Mutating a nanobody against a Tat pathway signal sequence domain protein

The starting design is a nanobody modelled against the beta strands of a Tat pathway signal sequence domain protein from Paracoccaceae. All structures and binding effects here are computed, and only experiments could confirm them.

Target sequence: MNLKGSFFMRVFAFCLGLGLSPALSETLSIRLDQANPGADQCQLVFVLENGFSTEFESLQAEVVLLSPESRVLRLSLLDFQSLPANGMRVRSFNLAGLDCADIGRVLFNAMGPCTPLEARACTAALEVGSATDIEVLK

Starting nanobody: EVQLVESGGGVVQPGGSLRLSCAASGFTFSDNVLYWYRQAAGIERELIATISPWGTPLYVDSVKGRFTISRDNSENTMYLQMNSLRAEDTGLYYCARESALDLSDFYWGQGTLVTVSS

This is the structural model for those sequences.
């Protein structure tokens, strides 16, 4: 009859609060999903997920495209538009004068506008990734 | 109508300096990423420098420390200060603008010729 050990462990686990702050789950996720070759262009397809309970009314990012050897190819300003609270959007961009094979890395160099967040808070909340051979960094 | 007009090119000796200008009209200058490209004979255009709406400059390795890109939004003008010029800097220098909404919407100027020779 080991009533004290098992009961105290169960009660102790309930009392010590496995409740986590919802703030730890708040992120802005931007993933490069596809890089589609075209005639004298490369189409980049991004999937955005809003982990916040508020809408992003305007999202833009300064993005640096780098070769596989990490040489600067281009700086572009991407307009991801709005992103609903707890929502998902797919945004695509046609990059004229580039072959997809020339792009080795995509660097999210700066965020802004990122309404209603200020740029620093937006950058801190940003998580980037890639489902392609192109590496995405922040 | 979008216009980009380069000026300031010329002939200079190695080690010399030039300052290029790009006068812009027909779009909201302060909201656009701007570029300097160059094209040597028989070679594709290559990026040399870019500057964001927030004034962040980026350079390719071959010009870092020698070239300085800047913009004056009140004059709708971008500049390229080129110092310590070398023979391999010879080429036609273009300014360019890219739309944030459609990156296939890329506008070029007519170019200004820079010749570095002794």
């Amino acid at each position: 009859m080991n009533l004290k050990g098992s009961f105290f462990m169960r009660v102790f686990a309930f009392c010590l609060g496995l409740g986590l702050s919802p703030a730890l789950s708040e992120t802005l996720s931007i993933r490069l999903d596809q890089a589609n070759p075209g005639a004298d262009q490369c189409q980049l397809v991004f999937v955005l997920e809003n982990g916040f309970s508020t809408e992003f009314e305007s999202l833009q990012a300064e993005v640096v495209l780098l070769s596989p050897e990490s040489r600067v190819l281009r700086l572009s300003l991407l307009d991801f538009q709005s992103l609903p609270a707890n929502g998902m959007r797919v945004r695509s961009f046609n990059l004229a004068g580039l072959d997809c094979a020339d792009i080795g890395r995509v660097l999210f160099n700066a965020m802004g506008p990122c309404t209603p967040l200020e740029a620093r808070a937006c950058t801190a909340a940003l998580e980037v990734g890639s489902a392609t051979d192109i590496e995405v960094l922040k | 109508e979008v216009q980009l007009v380069e000026s300031g090119g010329g002939v200079v000796q190695p080690g010399g300096s030039l300052r290029l200008s790009c006068a812009a009209s027909g779009f909201t200058f302060s909201d656009n990423v701007l570029y300097w490209y160059r094209q040597a004979a028989g070679i594709e255009r290559e990026l040399i420098a870019t500057i964001s709406p927030w004034g962040t400059p980026l350079y390719v390795d071959s010009v870092k420390g020698r070239f300085t890109i800047s913009r004056d939004n009140s004059e709708n003008t971008m500049y390229l200060q080129m110092n310590s010029l070398r023979a391999e800097d010879t080429g036609l220098y273009y300014c360019a603008r890219e739309s944030a909404l459609d990156l296939s919407d890329f506008y070029w100027g007519q170019g200004t010729l820079v010749t570095v020779s002794s």

Numbering runs sequentially along each chain, with no antibody scheme, and residues are the nanobody's unless labelled as target. Val33 in CDR1 and Thr50 and Leu58 in CDR2 gather around target Leu75, while Tyr35 hydrogen-bonds to its backbone. Ser52 hydrogen-bonds to target Glu62, and Trp54 lies across target Glu62, Leu77 and Gly112. In CDR3, Glu98 forms a salt bridge with target Arg74, and Leu103 rests among target Leu78, Phe93 and Leu95.

The first step, p.Ser52Lys in CDR2, underperforms the starting design in silico. Lysine could in principle pair with target Glu62, but it is much longer than the serine that hydrogen-bonds there. The variant cannot be placed reliably on the target, so a poor fit is only an inference.

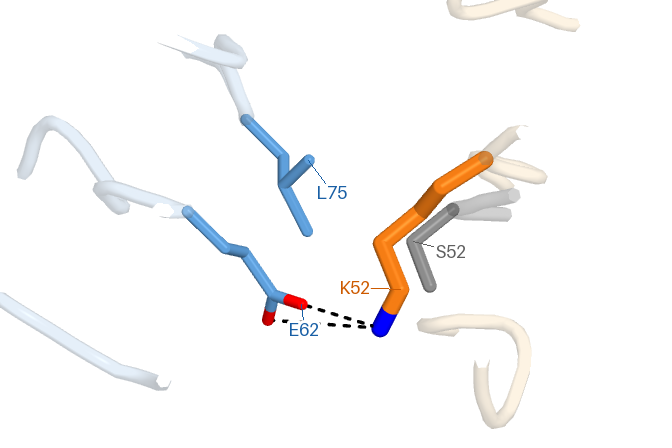
The p.Ser52Lys site with target Glu62 and Leu75, showing the old side chain in gray, the new in orange and target residues in blue. In every panel, a dashed line is a polar contact in that particular model; the text follows the consensus of the predictions, so the two can differ.

Next, p.Tyr59Arg in CDR2, also made on the starting design, is predicted to be deleterious. The tyrosine only grazes target Val72, and the arginine variant has no dependable placement, so the contacts do not explain the loss.

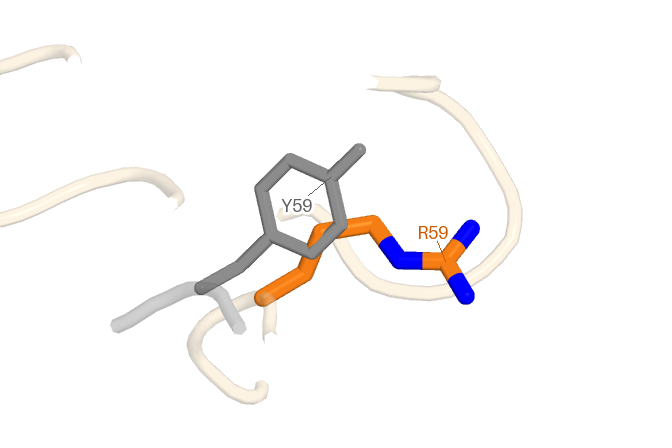
The p.Tyr59Arg site, with no target residue near enough to draw.

Combining p.Val33Thr in CDR1 with p.Glu98Gln and p.Leu103Ala in CDR3 underperforms badly in silico. These mutations put a hydroxyl beside target Leu75, remove the charge paired with target Arg74, and shorten the side chain reaching target Phe93 and Leu95. Each could plausibly hurt, but the new arrangement is uncertain and their effects cannot be separated.

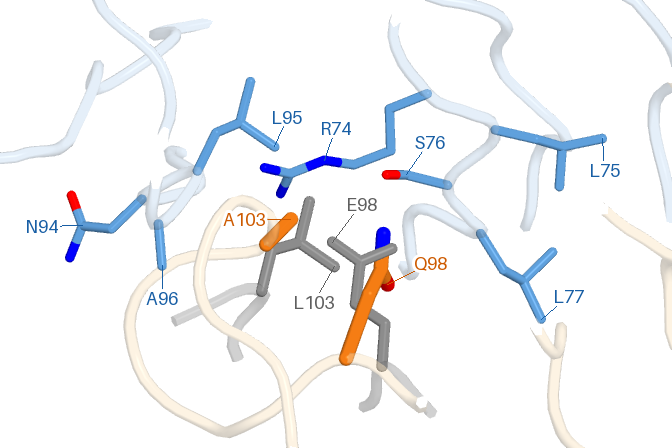
The p.Leu103Ala and p.Glu98Gln sites, laid onto the earlier pose, with target Arg74, Ser76 and Leu95.

The CDR3 mutation p.Ser104Asp is predicted to be strongly deleterious. Ser104 hydrogen-bonds to target Asn94, backbone to backbone. Aspartate keeps those backbone atoms, yet no clear binding mode emerges, perhaps because its charge is poorly accommodated so near the target strand.

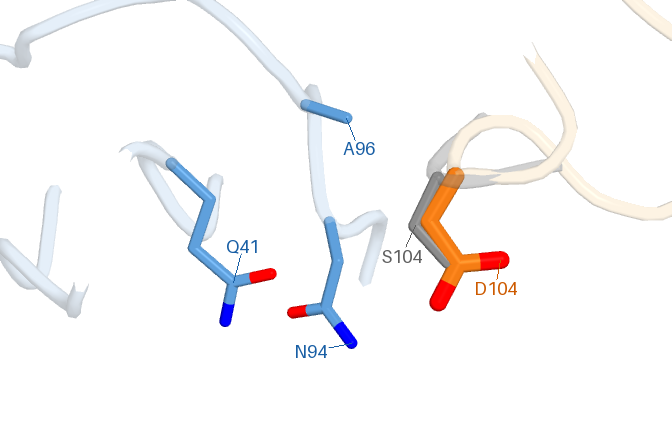
The p.Ser104Asp site with target Gln41, Asn94 and Ala96.

With p.Thr50Val in CDR2, the design underperforms in silico. Thr50 leans on target Leu75, which might seem to suit a nonpolar residue of the same shape. The valine's contacts are unresolved, but the result suggests that the threonine hydroxyl has a role beyond packing.

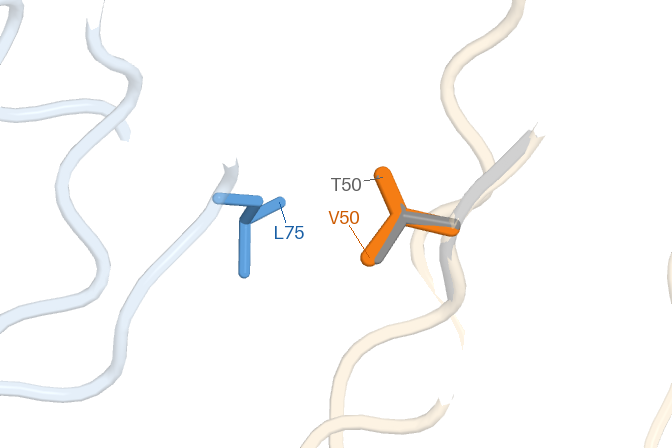
The p.Thr50Val site with target Leu75.

Together, p.Tyr35Trp in CDR1 and p.Trp54Ile and p.Thr56Tyr in CDR2 are predicted to be highly deleterious. They remove the hydroxyl bonded to the backbone of target Leu75 and the broad ring over target Glu62 and Leu77, while adding bulk where Thr56 skims target Glu62 and Asn109. The resulting complex is poorly defined, and no single mutation can be blamed.

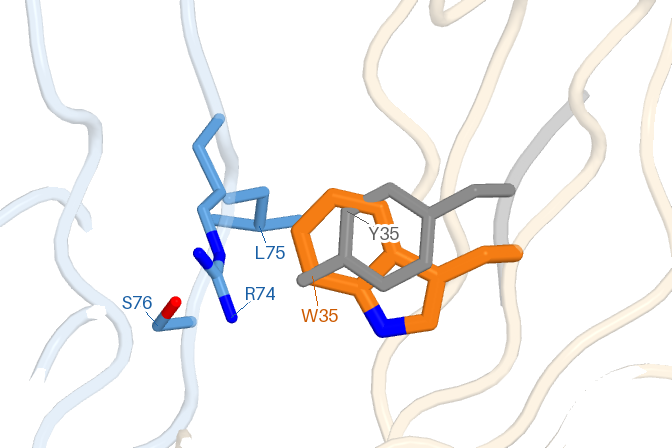
The p.Tyr35Trp site with target Arg74, Leu75 and Ser76.

In CDR2, p.Leu58Lys underperforms by a wide margin in silico. Leucine sits against target Val64 and Leu75, a hydrophobic surface offering little to a charged amine. The cost of taking that charge out of water is a likely reason, although the variant's position is uncertain.

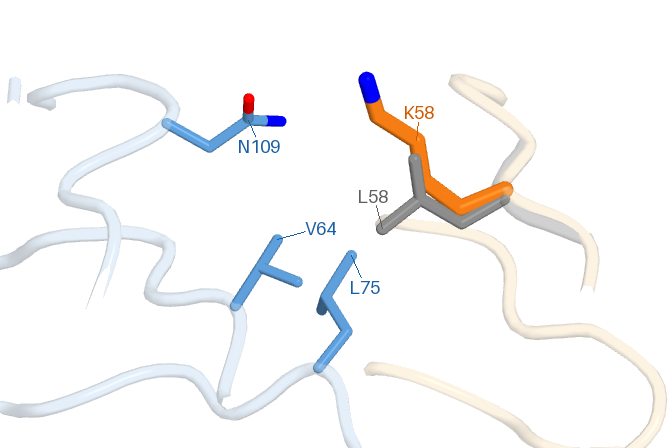
The p.Leu58Lys site, laid onto the earlier pose, with target Val64, Leu75 and Asn109.

A step spanning the three CDRs, p.Asp31Lys, p.Leu58Ile and p.Asp102Gly, is predicted to be strongly deleterious. Asp31 only brushes target Leu77, Asp102 has no lasting target contact, and position 58 stays hydrophobic. Charge reversal or a more flexible CDR3 might be responsible, but there is no trustworthy pose to check.

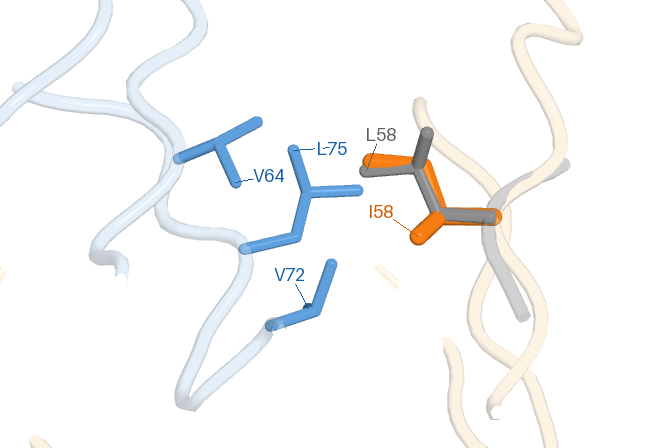
The p.Leu58Ile site with target Val64, Val72 and Leu75.

Back in CDR2, p.Thr50Lys greatly underperforms the starting design in silico. A long, charged side chain replaces the compact threonine against target Leu75, and the variant finds no reliable placement. Taken with the valine result, this suggests a position suited to something small, polar and uncharged.

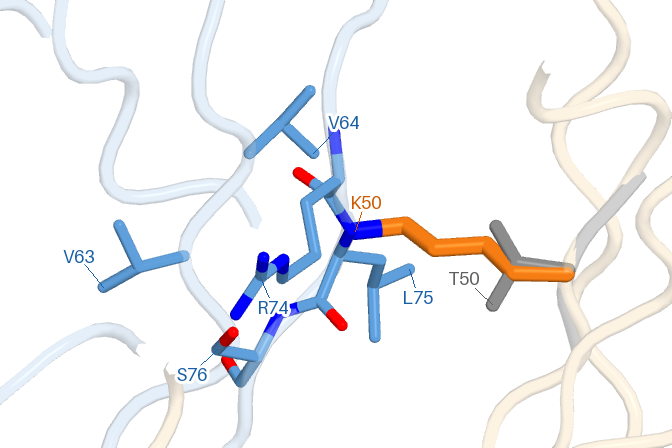
The p.Thr50Lys site, laid onto the earlier pose, with target Val64, Arg74 and Leu75.

Another step across the CDRs, p.Asp31Asn, p.Leu58Ile and p.Leu101Ala, outperforms the starting design in silico and becomes the best design so far. Ile58 keeps target Leu75 and meets target Val72 in place of Val64. Asn31 still brushes target Leu77, while Ala101 gives up a faint contact with target Asp79. Nearby, Ala100 leaves target Leu77 and Leu103 gains a backbone hydrogen bond with target Ala96, suggesting that CDR3 settles differently. The credit belongs to the set, especially as p.Leu58Ile also appears in an earlier combination that fares poorly.

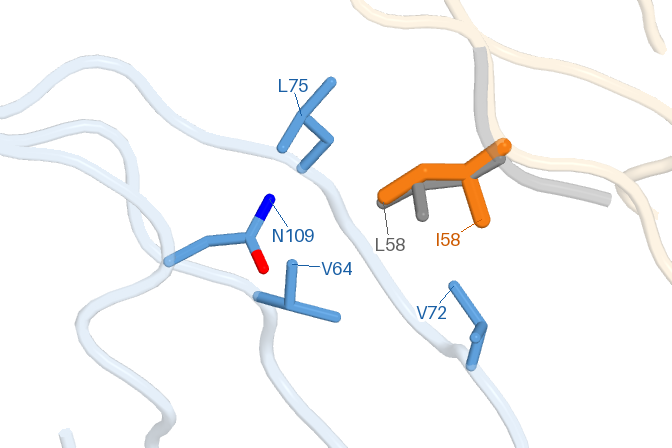
The p.Leu58Ile site with target Val64, Val72, Leu75 and Asn109.

Made on that design, p.Pro57Arg in CDR2 is predicted to be strongly beneficial and is kept. Neither proline nor arginine holds a lasting target contact, but Ser52 now meets target Leu75 and Trp54 extends over target Gln60 and Ala61. Releasing proline's backbone constraint may let CDR2 lie closer.

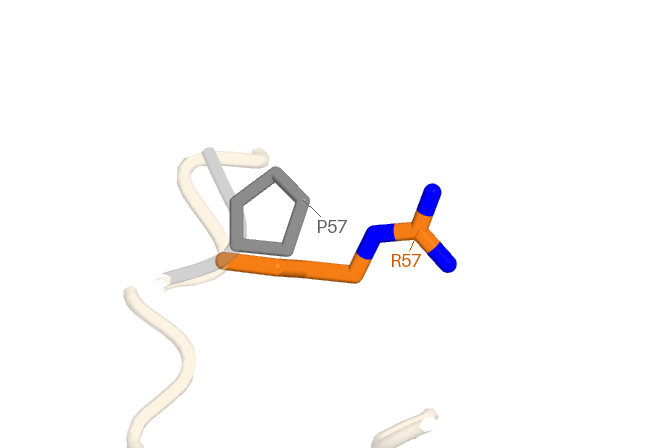
The p.Pro57Arg site, with no target residue near enough to draw.

In CDR3, p.Leu103Ile is predicted to be strongly deleterious. Isoleucine still touches target Phe93 and Leu95, but the backbone hydrogen bond to target Ala96 disappears. Branching next to the backbone may disturb the geometry that bond needs.

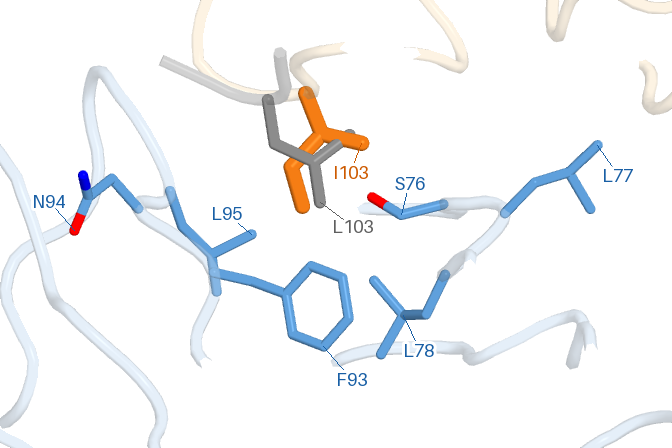
The p.Leu103Ile site with target Leu78, Phe93 and Leu95.

The CDR2 mutation p.Gly55Leu underperforms severely in silico. Neither residue steadily touches the target, so contacts give no explanation. Glycine may permit a turn beside Trp54 that leucine would strain.

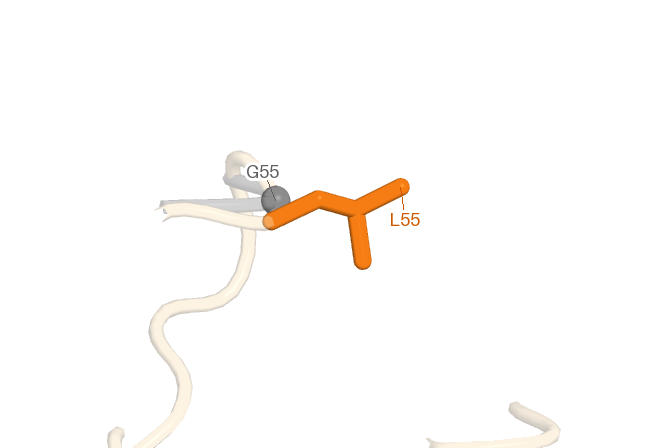
The p.Gly55Leu site, with no target residue near enough to draw.

In CDR1, p.Tyr35Asn is predicted to be neutral and is not adopted. Asparagine loses both the packing against target Arg74 and the hydrogen bond to target Leu75. Those contacts apparently contribute less than the structure would suggest.

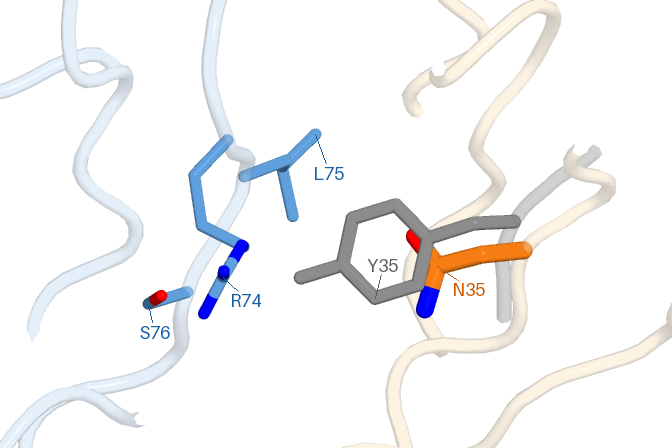
The p.Tyr35Asn site with target Arg74, Leu75 and Ser76.

Combining p.Asn31Ser with the reversions p.Arg57Pro and p.Ile58Leu greatly underperforms the best design so far in silico. Ser31 still grazes target Leu77, but position 58 loses target Val72, Ser52 loses target Leu75, Trp54 loses target Ala61, and Thr56 loses a hydrogen bond to target Glu62. This fits the earlier effect at position 57 without isolating it.

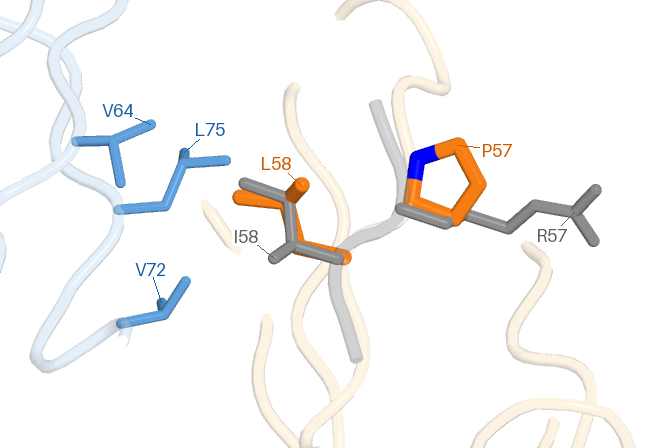
The p.Ile58Leu and p.Arg57Pro sites with target Val64, Val72 and Leu75.

The CDR1 mutation p.Asn32Asp is predicted to be beneficial and is carried forward. Neither residue has a persistent target contact, so the contacts leave this gain unexplained.

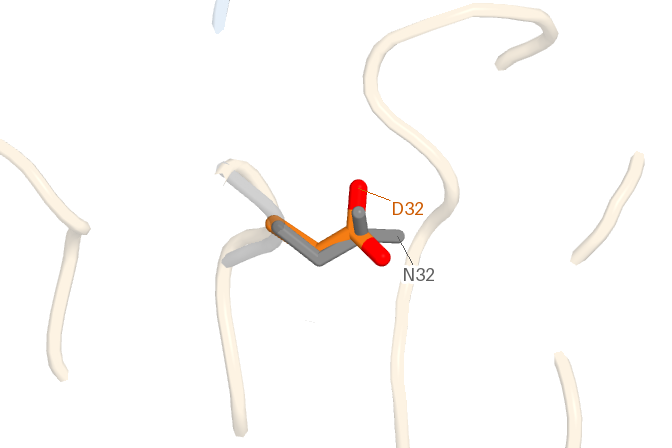
The p.Asn32Asp site, with no target residue near enough to draw.

With p.Asn31Leu, p.Trp54Ile and p.Leu103Ser together, the design underperforms heavily in silico. Asn31 only skims target Leu77, whereas Trp54 covers target Gln60 to Glu62, Leu77 and Ala110 to Pro113, and Leu103 rests on target Phe93 and Leu95. Lost hydrophobic surface is a plausible cause, though the new pose is uncertain and the mutations are not tested separately.

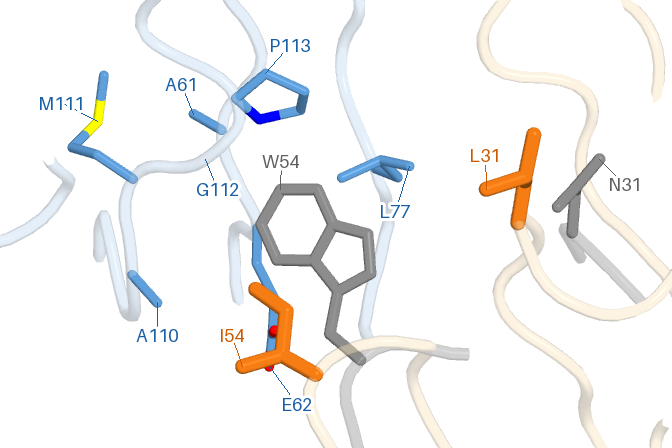
The p.Trp54Ile and p.Asn31Leu sites with target Glu62, Leu77 and Gly112.

The best design overall carries p.Asp31Asn, p.Asn32Asp, p.Pro57Arg, p.Leu58Ile and p.Leu101Ala. It far outperforms the start in silico, with a confidently modelled interface.

Final nanobody: EVQLVESGGGVVQPGGSLRLSCAASGFTFSNDVLYWYRQAAGIERELIATISPWGTRIYVDSVKGRFTISRDNSENTMYLQMNSLRAEDTGLYYCARESAADLSDFYWGQGTLVTVSS

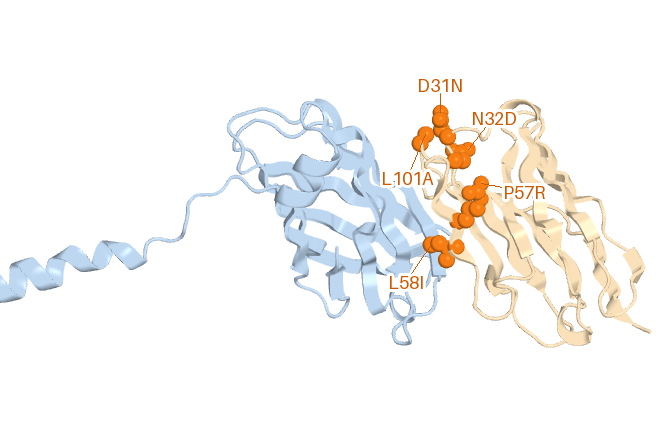
The final complex, with the target pale blue, the nanobody pale orange and the changed side chains as orange spheres.

The predictions favor a binder that surrounds target Leu75 with uncharged side chains: Val33, a compact Thr50 and a hydrophobic Ile58. Around target Glu62 they favor small hydrogen-bonding residues at 52 and 56 and the broad ring of Trp54. In CDR3, the favored design pairs Glu98 with target Arg74, sets Leu103 on target Phe93 and Leu95, and bonds the backbones of Leu103 and Ser104 to target Ala96 and Asn94. Asp32, Gly55 and Arg57 are preferred despite lacking steady target contacts, whereas Tyr35 can give way to asparagine. The predictions argue against lysine at 50, 52 or 58, arginine at 59, aspartate at 104, proline at 57 and leucine at 55, and even against the seemingly mild valine at 50 and isoleucine at 103.